Mutating a minibinder against a phage associated protein

The binder covers a surface of mixed character on its target, a phage associated protein from Pseudomonadota, or possibly one domain of it. Strands with exposed nonpolar side chains lie beside proline-containing loops, and arginines are scattered across the patch. The 74-residue binder lays two helices over it, both rich in acidic residues.

Target sequence: MNRYAMRFAVIRFMPYVQTREFANIGIIITHPQSGCFDFKIEHRYSRLSRFFRRFDPPAYKAATRAFEKELQRIRNLAAHSAPDQIRAMPDHLTRPREALIMAAQPGVTLAPDRGQELNRLFDYFVARSFAKNQPEAELTRQIQAMLKPLQTAYPFKESTIGDPSGFHASIPLVQKAENGEIRKIIKPIYFGRKDPADIYYKSDKRIAGIKRLRRGGYIDRSEILFAYEPPERPDKAQEKALLDVSGDLEEQGIQLADNRSEGKIIRNFACG

Starting binder sequence: MLTEKEEKEFEEAYEDYLKAMEDYEDRLEELAESDDDDDDDEFEDILDESKELRDDFDEIYEEFLEKKREDKND

Here is the predicted structure of the unmutated complex.
């Protein structure tokens, strides 16, 4: 049976700068020896709007249309190009960029039918493996909604804190005074994975970041709260992990509050 | 913040990655042109190697992308 070695790339929608959150929305495929450059893009956005709370349909539509027009141009060019040129055509699309829509680094596949392989990759990456790394973005949105009706002394906004040429961190909820002093920090943390080691790991990593910012003098007088989402039904090991990290955070002068059941603590922290 | 050195180091690593993927692609094409139907294990070995390389490079790619996008906000 004839088989074709093909290069593919996954098209991603990446609306957030502060996280590795993205959704797969399409596939590019090439077979240089046959002059093949083809693609498939999901233009429907109902899953995206449910997944990304601040989804902007006009921006999405404009970005997908622009990206698709570029892919159409490349496909038309491929009909008149040598195999080496076709192999290189998606290169600028697969390099890291700050656009809403980009293609990720390419992989290789082997199949007897180029069109069926495009559909198989689309089903695998876009339909079944839709999105990654979303829970802390959702938690941030929930906290923002909780804070919106409050009369806080200053608003909570996303901010990058630290040394631009050294250690720095982007934090989604930072209250700055008019003089630029960082008064309060709310840091969302998702603890809902099944492995209790994830709770320890995430807590330790965030404490280390706070220590670095304190050592640099950026947050010496700042009050800090970690707002977390717990496991849906925590087991004994997860409950122990939550107790252990609560103690660790207390030793560091960091408050810990359950976003679902301790909203009053979060609101009082934001207003005090 | 991305330095000029960090950007150059990533570009060199990415070019090496693209050349490796081209080599896998060429190896698969050479085997596919063979009349030997018993090459299925060799195809799978090449595909597995390419997938391992892609998975290994994914962290490098994502770290650079994240840092590049943060520079836009600064």
């Amino acid at each position: 049976m004839n088989r074709y070695a093909m290069r593919f790339a996954v098209i991603r929608f990446m609306p957030y700068v502060q996280t590795r959150e993205f959704a797969n929305i399409g596939i590019i495929i090439t077979h240089p020896q046959s002059g093949c450059f083809d693609f498939k893009i999901e233009h429907r956005y109902s899953r995206l709007s449910r997944f990304f709370r601040r989804f902007d349909p006009p921006a999405y539509k404009a970005a997908t249309r622009a990206f698709e027009k570029e892919l159409q141009r490349i496909r038309n060019l491929a009909a008149h190009s040598a195999p080496d040129q076709i192999r290189a055509m998606p290169d600028h699309l697969t390099r890291p960029r700050e656009a809403l829509i980009m293609a990720a680094q390419p992989g290789v596949t082997l199949a007897p039918d180029r069109g069926q392989e495009l559909n198989r990759l689309f089903d695998y990456f876009v339909a079944r493996s839709f999105a990654k790394n979303q829970p802390e973005a959702e938690l941030t949105r929930q906290i923002q909604a909780m804070l919106k009706p409050l009369q806080t002394a200053y608003p909570f906004k996303e901010s990058t804190i630290g040394d631009p040429s050294g250690f720095h961190a982007s934090i989604p909820l930072v209250q700055k005074a008019e003089n630029g002093e960082i008064r309060k920090i709310i840091k969302p943390i998702y603890f809902g994975r099944k492995d209790p080691a994830d709770i320890y790991y995430k807590s330790d990593k965030r404490i280390a970041g706070i220590k670095r910012l304190r050592r640099g003098g950026y947050i010496d007088r700042s009050e800090i709260l970690f707002a977390y989402e717990p496991p849906e039904r925590p087991d004994k090991a997860q409950e122990k992990a939550l107790l252990d990290v609560s103690g660790d955070l207390e030793e560091q002068g960091i408050q810990l509050a359950d976003n679902r059941s301790e909203g009053k603590i979060i609101r009082n922290f934001a207003c005090g | 913040m991305l330095t000029e050195k960090e950007e150059k180091e990533f570009e060199e690593a990415y070019e090496d990655y693209l050349k490796a993927m081209e080599d896998y692609e060429d190896r698969l094409e050479e085997l596919a042109e063979s009349d030997d139907d018993d090459d299925d294990d060799e195809f799978e070995d090449i595909l597995d190697e390419s997938k391992e390389l892609r998975d290994d490079f994914d962290e490098i790619y994502e770290e650079f992308l994240e840092k590049k996008r943060e520079d836009k906000n600064d």

All structures and binding changes here come from computer prediction, with nothing measured in the lab. In each round, a script makes mutations in the incumbent, the best design so far, and the variant is compared with it.

Round 1 pairs M1A, at the binder's free tip, with Y14H in the first helix. Y14 hydrogen-bonds to target T94 and rests against R95 and Q105. Modeling the pair suggests much poorer binding, so the starting design stays. Histidine keeps a bond to T94 but loses the one to its backbone, along with the Q105 contact. Since position 1 makes no steady contact, the smaller ring is the likelier cause.

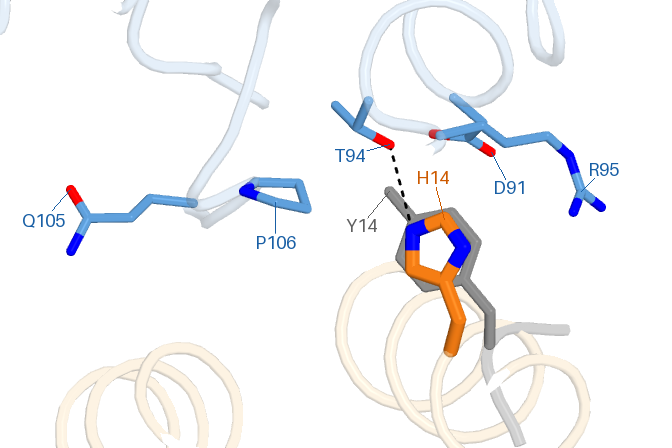
Y14H near target T94, R95 and Q105, with the old side chain gray, the new one orange and target residues blue. In every panel, a dashed line is a polar contact in that particular model; a bond that most other predictions lack is treated as absent in the text.

Round 2 combines D41E and E62M in the second helix. D41 has no lasting contact, while E62 forms a salt bridge with target R12 and leans on R20. Against the target, these make for a better predicted binder, which becomes the incumbent. M62 gives up the bridge and packs against target M14 and R20. Position 41 stays unengaged, so the gain plausibly comes from methionine covering nonpolar surface.

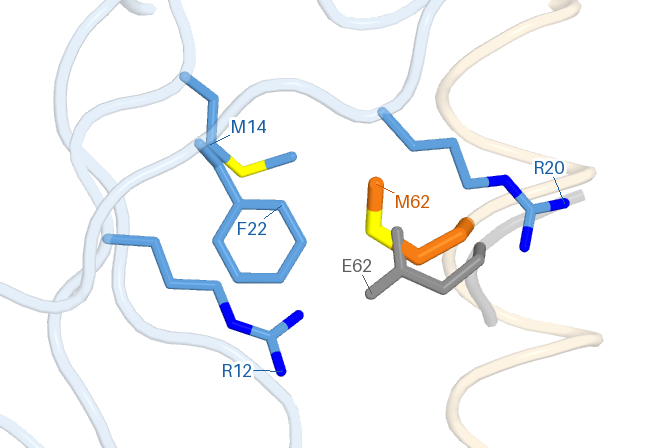
E62M among target R12, M14, R20 and F22.

Round 3 tries Y17H and E22P. Binder Y17 lies against target Q105 and bonds to the backbone of P106, and E22 touches target R87. What the pair produces is far weaker predicted binding, and it is dropped. Both new residues only graze the target. Proline also lacks the backbone hydrogen a helix needs, so distortion may add to the lost contacts.

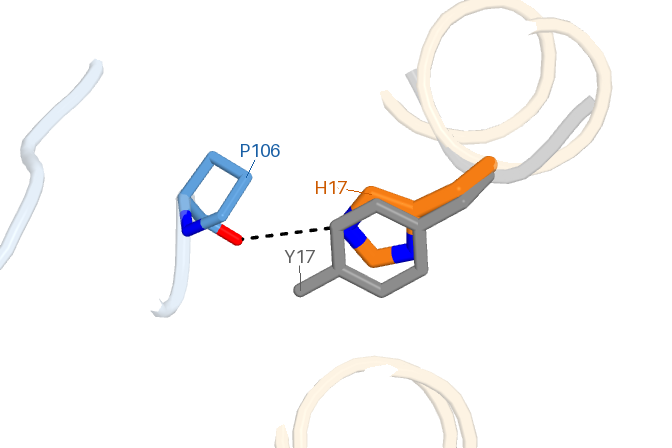
Y17H beside target P106, with the old binder overlaid on the new pose.

Round 4 brings L65V and R69P. L65 sits against target M14, V17 and M102, while R69 bonds to the backbones of target M14 and A99. If tested, this variant is expected to come out behind the incumbent, so it is set aside. Valine trades the M14 contact for target P96, and proline scarcely reaches target E98. Both favor helices less than the residues they replace, which could unsettle this end of the binder.

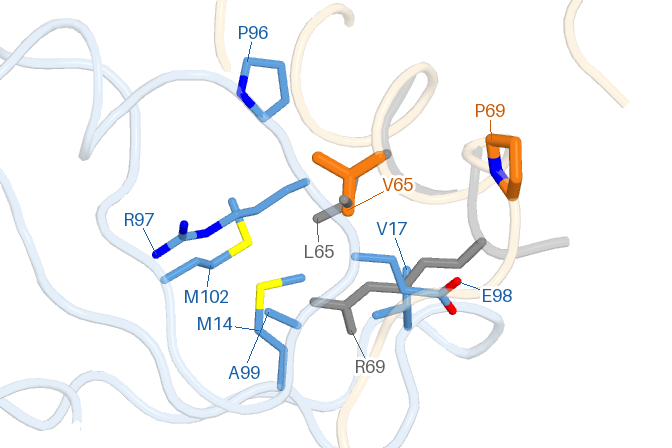
L65V and R69P near target M14, V17, P96, E98 and M102.

Round 5 makes L47F and E66D. L47 nestles against target T109 and L110, and E66 forms a salt bridge with target R20. Per the model, the pair probably impairs recognition, and neither is kept. Phenylalanine only brushes the target despite its size, while the shorter aspartate leaves R20 for target Q18. A poor fit for the rigid ring is one possible cause, but the two effects cannot be separated.

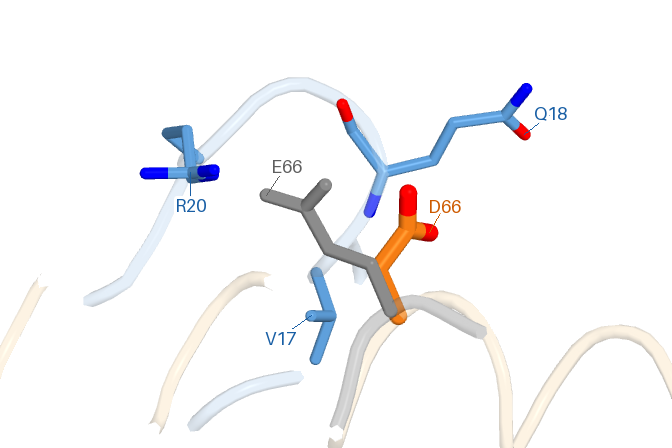
E66D with target V17, Q18 and R20.

Round 6 introduces R54M and Y61R. R54 touches target F8 and bonds to Q105. Y61 bonds to the target backbone at T94 and A103 while covering P96, M102, A104 and Q105. What is modeled here appears to impair binding, so the incumbent holds. Methionine retains contact with F8 and Q105. R61 keeps the backbone bonds but uncovers P96 and M102 and brings positive charge near target R12, suggesting that this spot prefers a neutral ring.

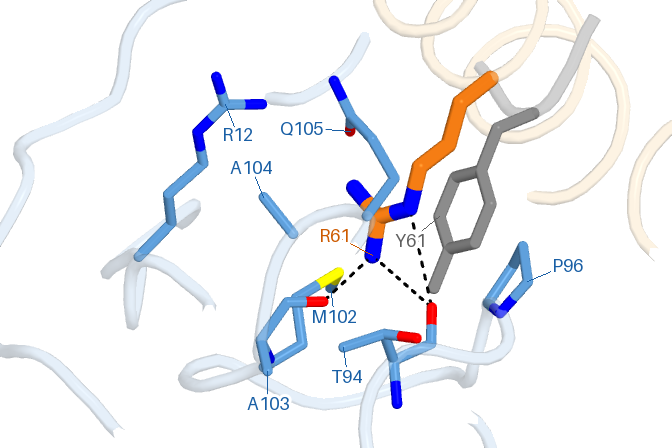
Y61R amid target R12, T94, P96, M102, A103, A104 and Q105.

Round 7 joins E25F with R69Y. E25 forms salt bridges with target R7 and R87, and R69 bonds to the target backbone at M14 and A99. Modeling the two suggests better binding, and both carry forward. F25 spreads across target A5, M6, R7, P32 and R87, while Y69 lies against R97 and E98. Charged side chains have nonpolar stems, and covering these with rings may repay the lost polar bonds, although neither mutation can take sole credit.

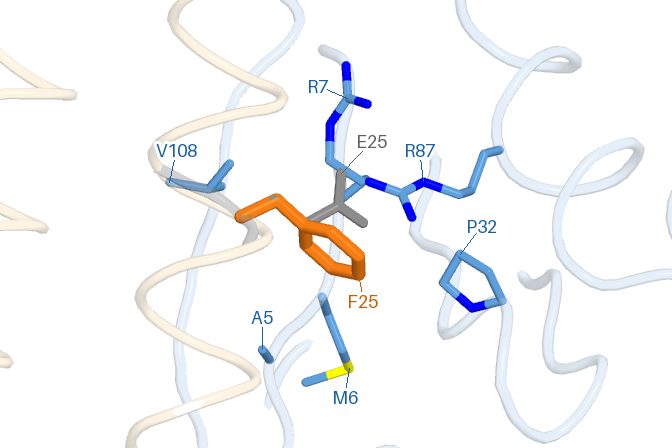
E25F against target A5, M6, R7, P32 and R87, with the old binder overlaid on the new pose.

Round 8 tests D40E and D58Q. Each aspartate forms a salt bridge, D40 with target R3 and D58 with target R12. Against the target, the pair makes for a much worse predicted binder and is discarded. E40 has no steady partner, and Q58 holds R12 through a neutral hydrogen bond. With the acid at 62 already gone, removing another charge partner of R12 may be especially costly.

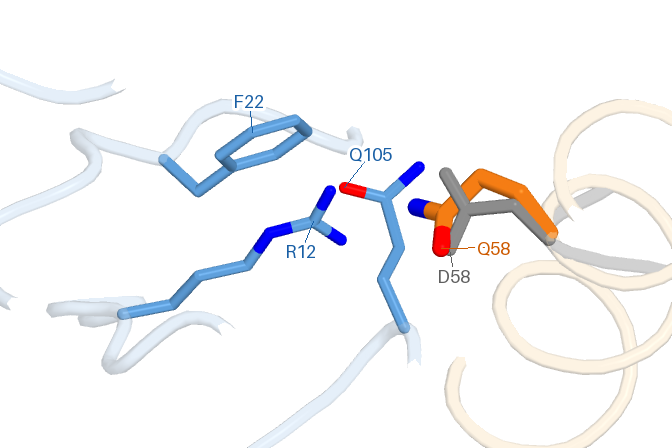
D58Q near target R12, F22 and Q105, with the old binder overlaid on the new pose.

Round 9 applies F10L and L18Q. F10 rests on target P96, and binder L18 on target D91 and P106. What these produce in the model is much weaker binding, so the incumbent remains. L10 still meets P96, but the glutamine loses P106, and binder F64 also slips off P96. Thinner nonpolar cover over the two prolines is a likely explanation.

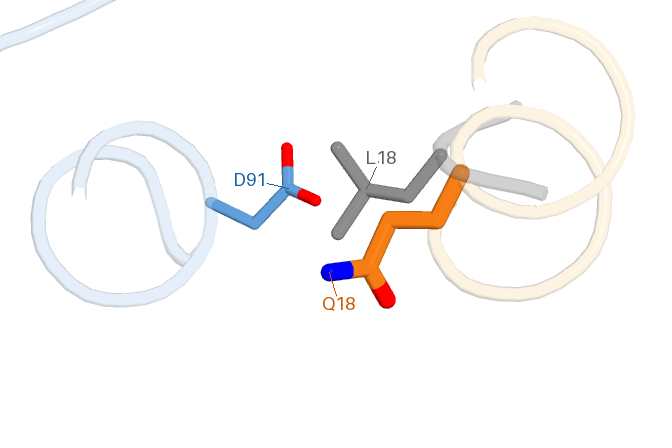
L18Q beside target D91, with the old binder overlaid on the new pose.

Round 10 pairs Y24V with F43Y. Y24 contacts target V108, and F43 contacts target L110. If tested, the variant is predicted to trail the incumbent, and it goes no further. Tyrosine keeps L110 and adds target R3, but valine hardly reaches V108. The shortened side chain may be responsible, though the added hydroxyl at 43 cannot be ruled out.

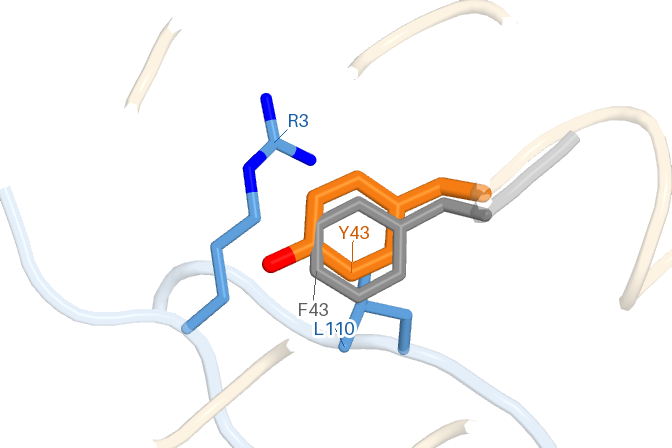
F43Y with target R3 and L110, with the old binder overlaid on the new pose.

Round 11 combines D40E with R54Q. D40 pairs with target R3, and R54 lies along target F8 and Q105. Per the model, this probably impairs recognition, and the pair is left behind. E40 again loses its bridge, while glutamine bonds to the backbone of Q105 but leaves F8. Lost reach at 54 could matter, but the methionine tried there kept F8 in a variant that also fell, so that contact alone is no guarantee.

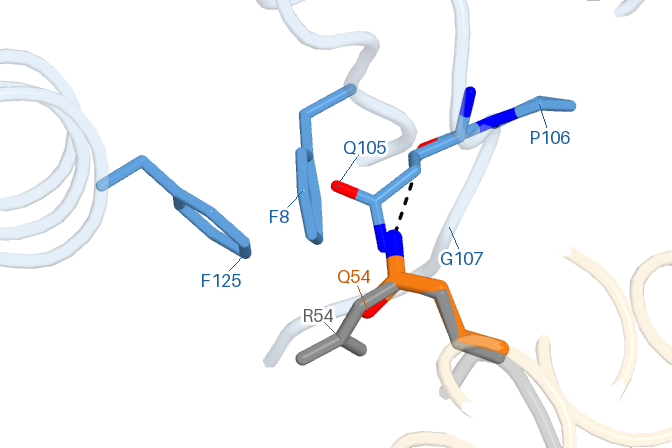
R54Q near target F8, Q105, P106 and F125.

Round 12 makes E15P and E41D. E15 forms a salt bridge with target R95, and E41 faces no partner. What is modeled appears to leave binding essentially unaffected, so the incumbent stands. Neither new residue holds a contact. The bridge seems dispensable, perhaps because binder E11 can also pair with R95, though the contacts do not explain why a helix tolerates proline here.

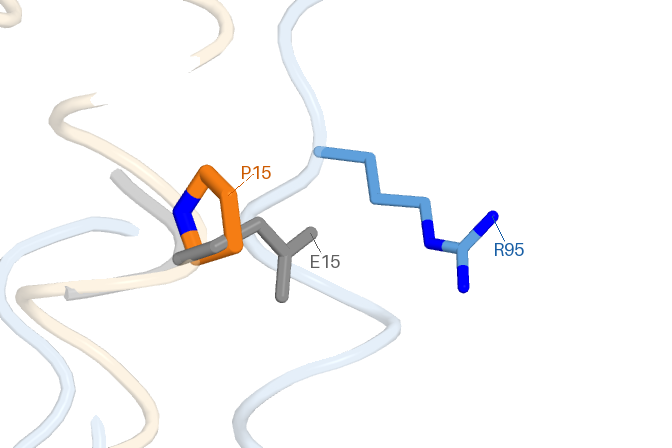
E15P beside target R95.

Round 13 tries E41L and E70V, replacing two glutamates that have no steady target contact. Modeling them suggests roughly unchanged binding, and neither is adopted. L41 stays clear of the target. V70 meets target V17 and Q18, but binder E66 lets go of Q18, so the new contact may be merely an exchange.

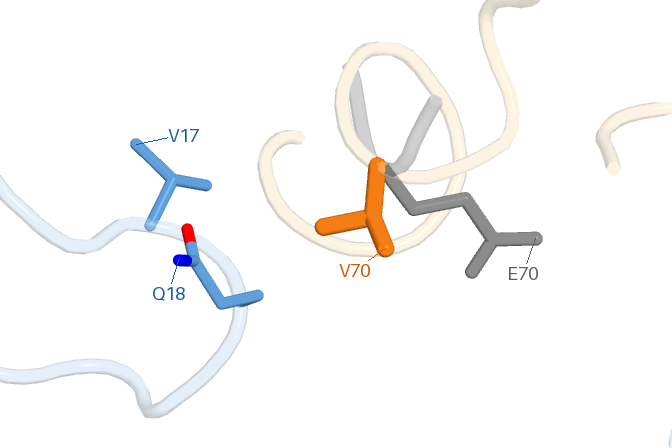
E70V near target V17 and Q18, with the old binder overlaid on the new pose.

Round 14 brings Y14W and E22S. Y14 now bonds to target D91 and T94 and touches R95, while E22 forms salt bridges with target R7 and R87. Against the target, these make for a better predicted binder, the new incumbent. Tryptophan gives up the hydrogen bonds and spans T94, R95, P96 and P106, and serine hydrogen-bonds to R87. Taken with the histidine result, this hints that ring area matters at 14, though serine may contribute.

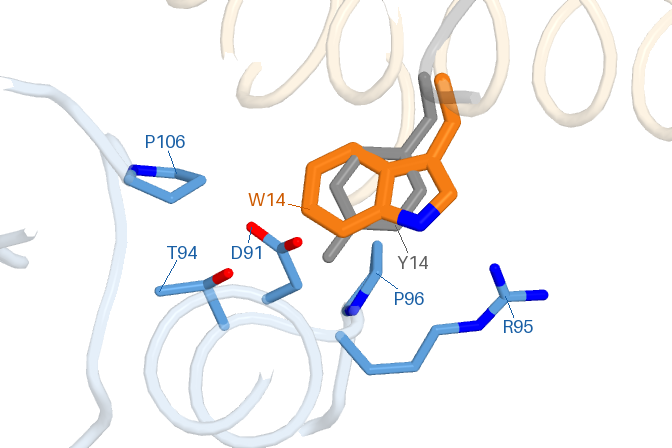
Y14W among target D91, T94, R95, P96 and P106.

Round 15 tests D40E with E66V. D40 bridges to target R3, and E66 bridges to target R20 while touching Q18. What the pair produces is nearly unaltered predicted binding, so it is not retained. E40 disengages, but binder D39 takes over R3, and valine packs against R20. Neither original bridge looks essential here, which points more toward the partner mutations in rounds 5, 8 and 11.

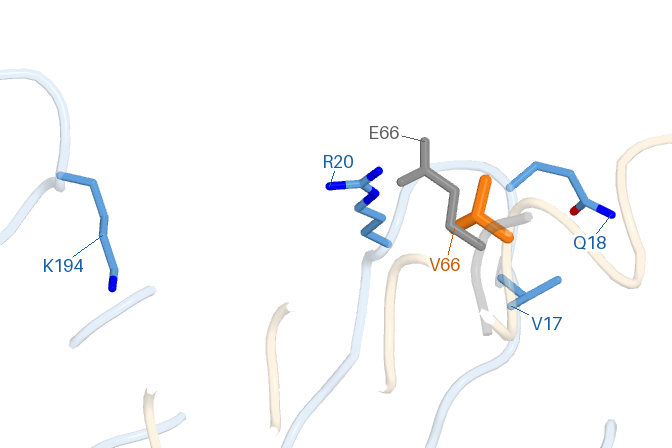
E66V with target V17, Q18 and R20.

Round 16 makes E63D and K68M. E63 just skims target R20, and K68 has no lasting contact. If tested, this variant is expected to finish about level with the incumbent, which keeps its place. D63 gains a salt bridge with R20, and methionine touches target P96, R97 and E98. These added contacts do not explain the flat result.

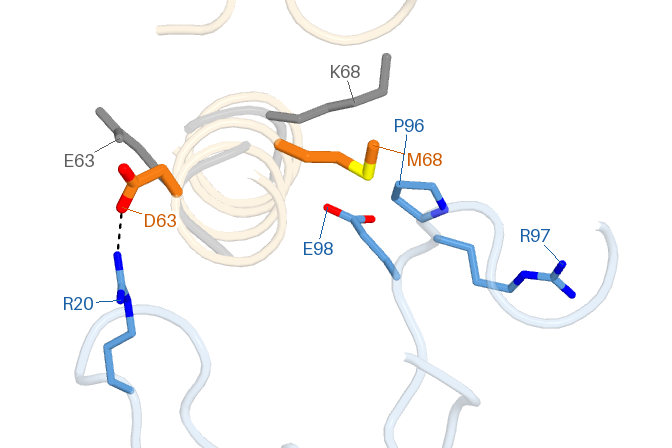
K68M and E63D near target R20, P96, R97 and E98.

The best design overall comes from round 14 and carries Y14W, E22S, E25F, D41E, E62M and R69Y. It is predicted to bind far better than the start, with a confidently modeled interface.

Final binder sequence: MLTEKEEKEFEEAWEDYLKAMSDYFDRLEELAESDDDDDDEEFEDILDESKELRDDFDEIYMEFLEKKYEDKND

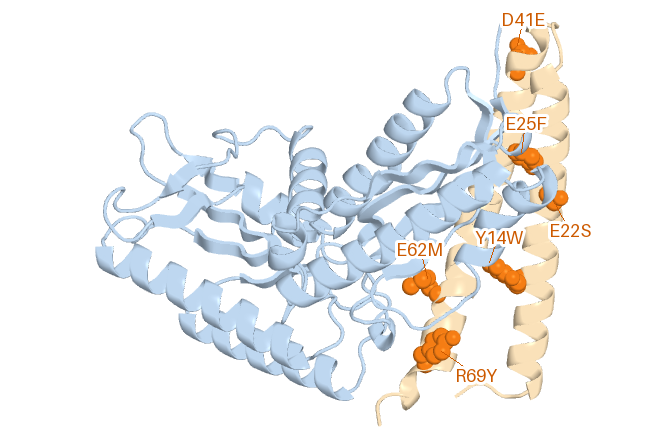
The final complex, with the target pale blue, the binder pale orange and side chains that differ from the start as orange spheres.

The predictions favor broad nonpolar coverage of this target, though paired mutations leave individual contributions uncertain. They favor large rings at binder positions 10, 14 and 61 around target P96, at 17 beside P106, at 25 across A5 to R7, and at 69 against R97 and E98. Methionine suits position 62 near target M14, leucines suit 18, 47 and 65, and a small polar residue is accommodated at 22. Among charged residues, they support keeping aspartate at 58 opposite target R12 and, more tentatively, arginine at 54, while positions 15, 41, 63, 68 and 70 look permissive. They argue against shrinking the central rings, placing another positive charge near target R12, or putting proline at 22 or 69.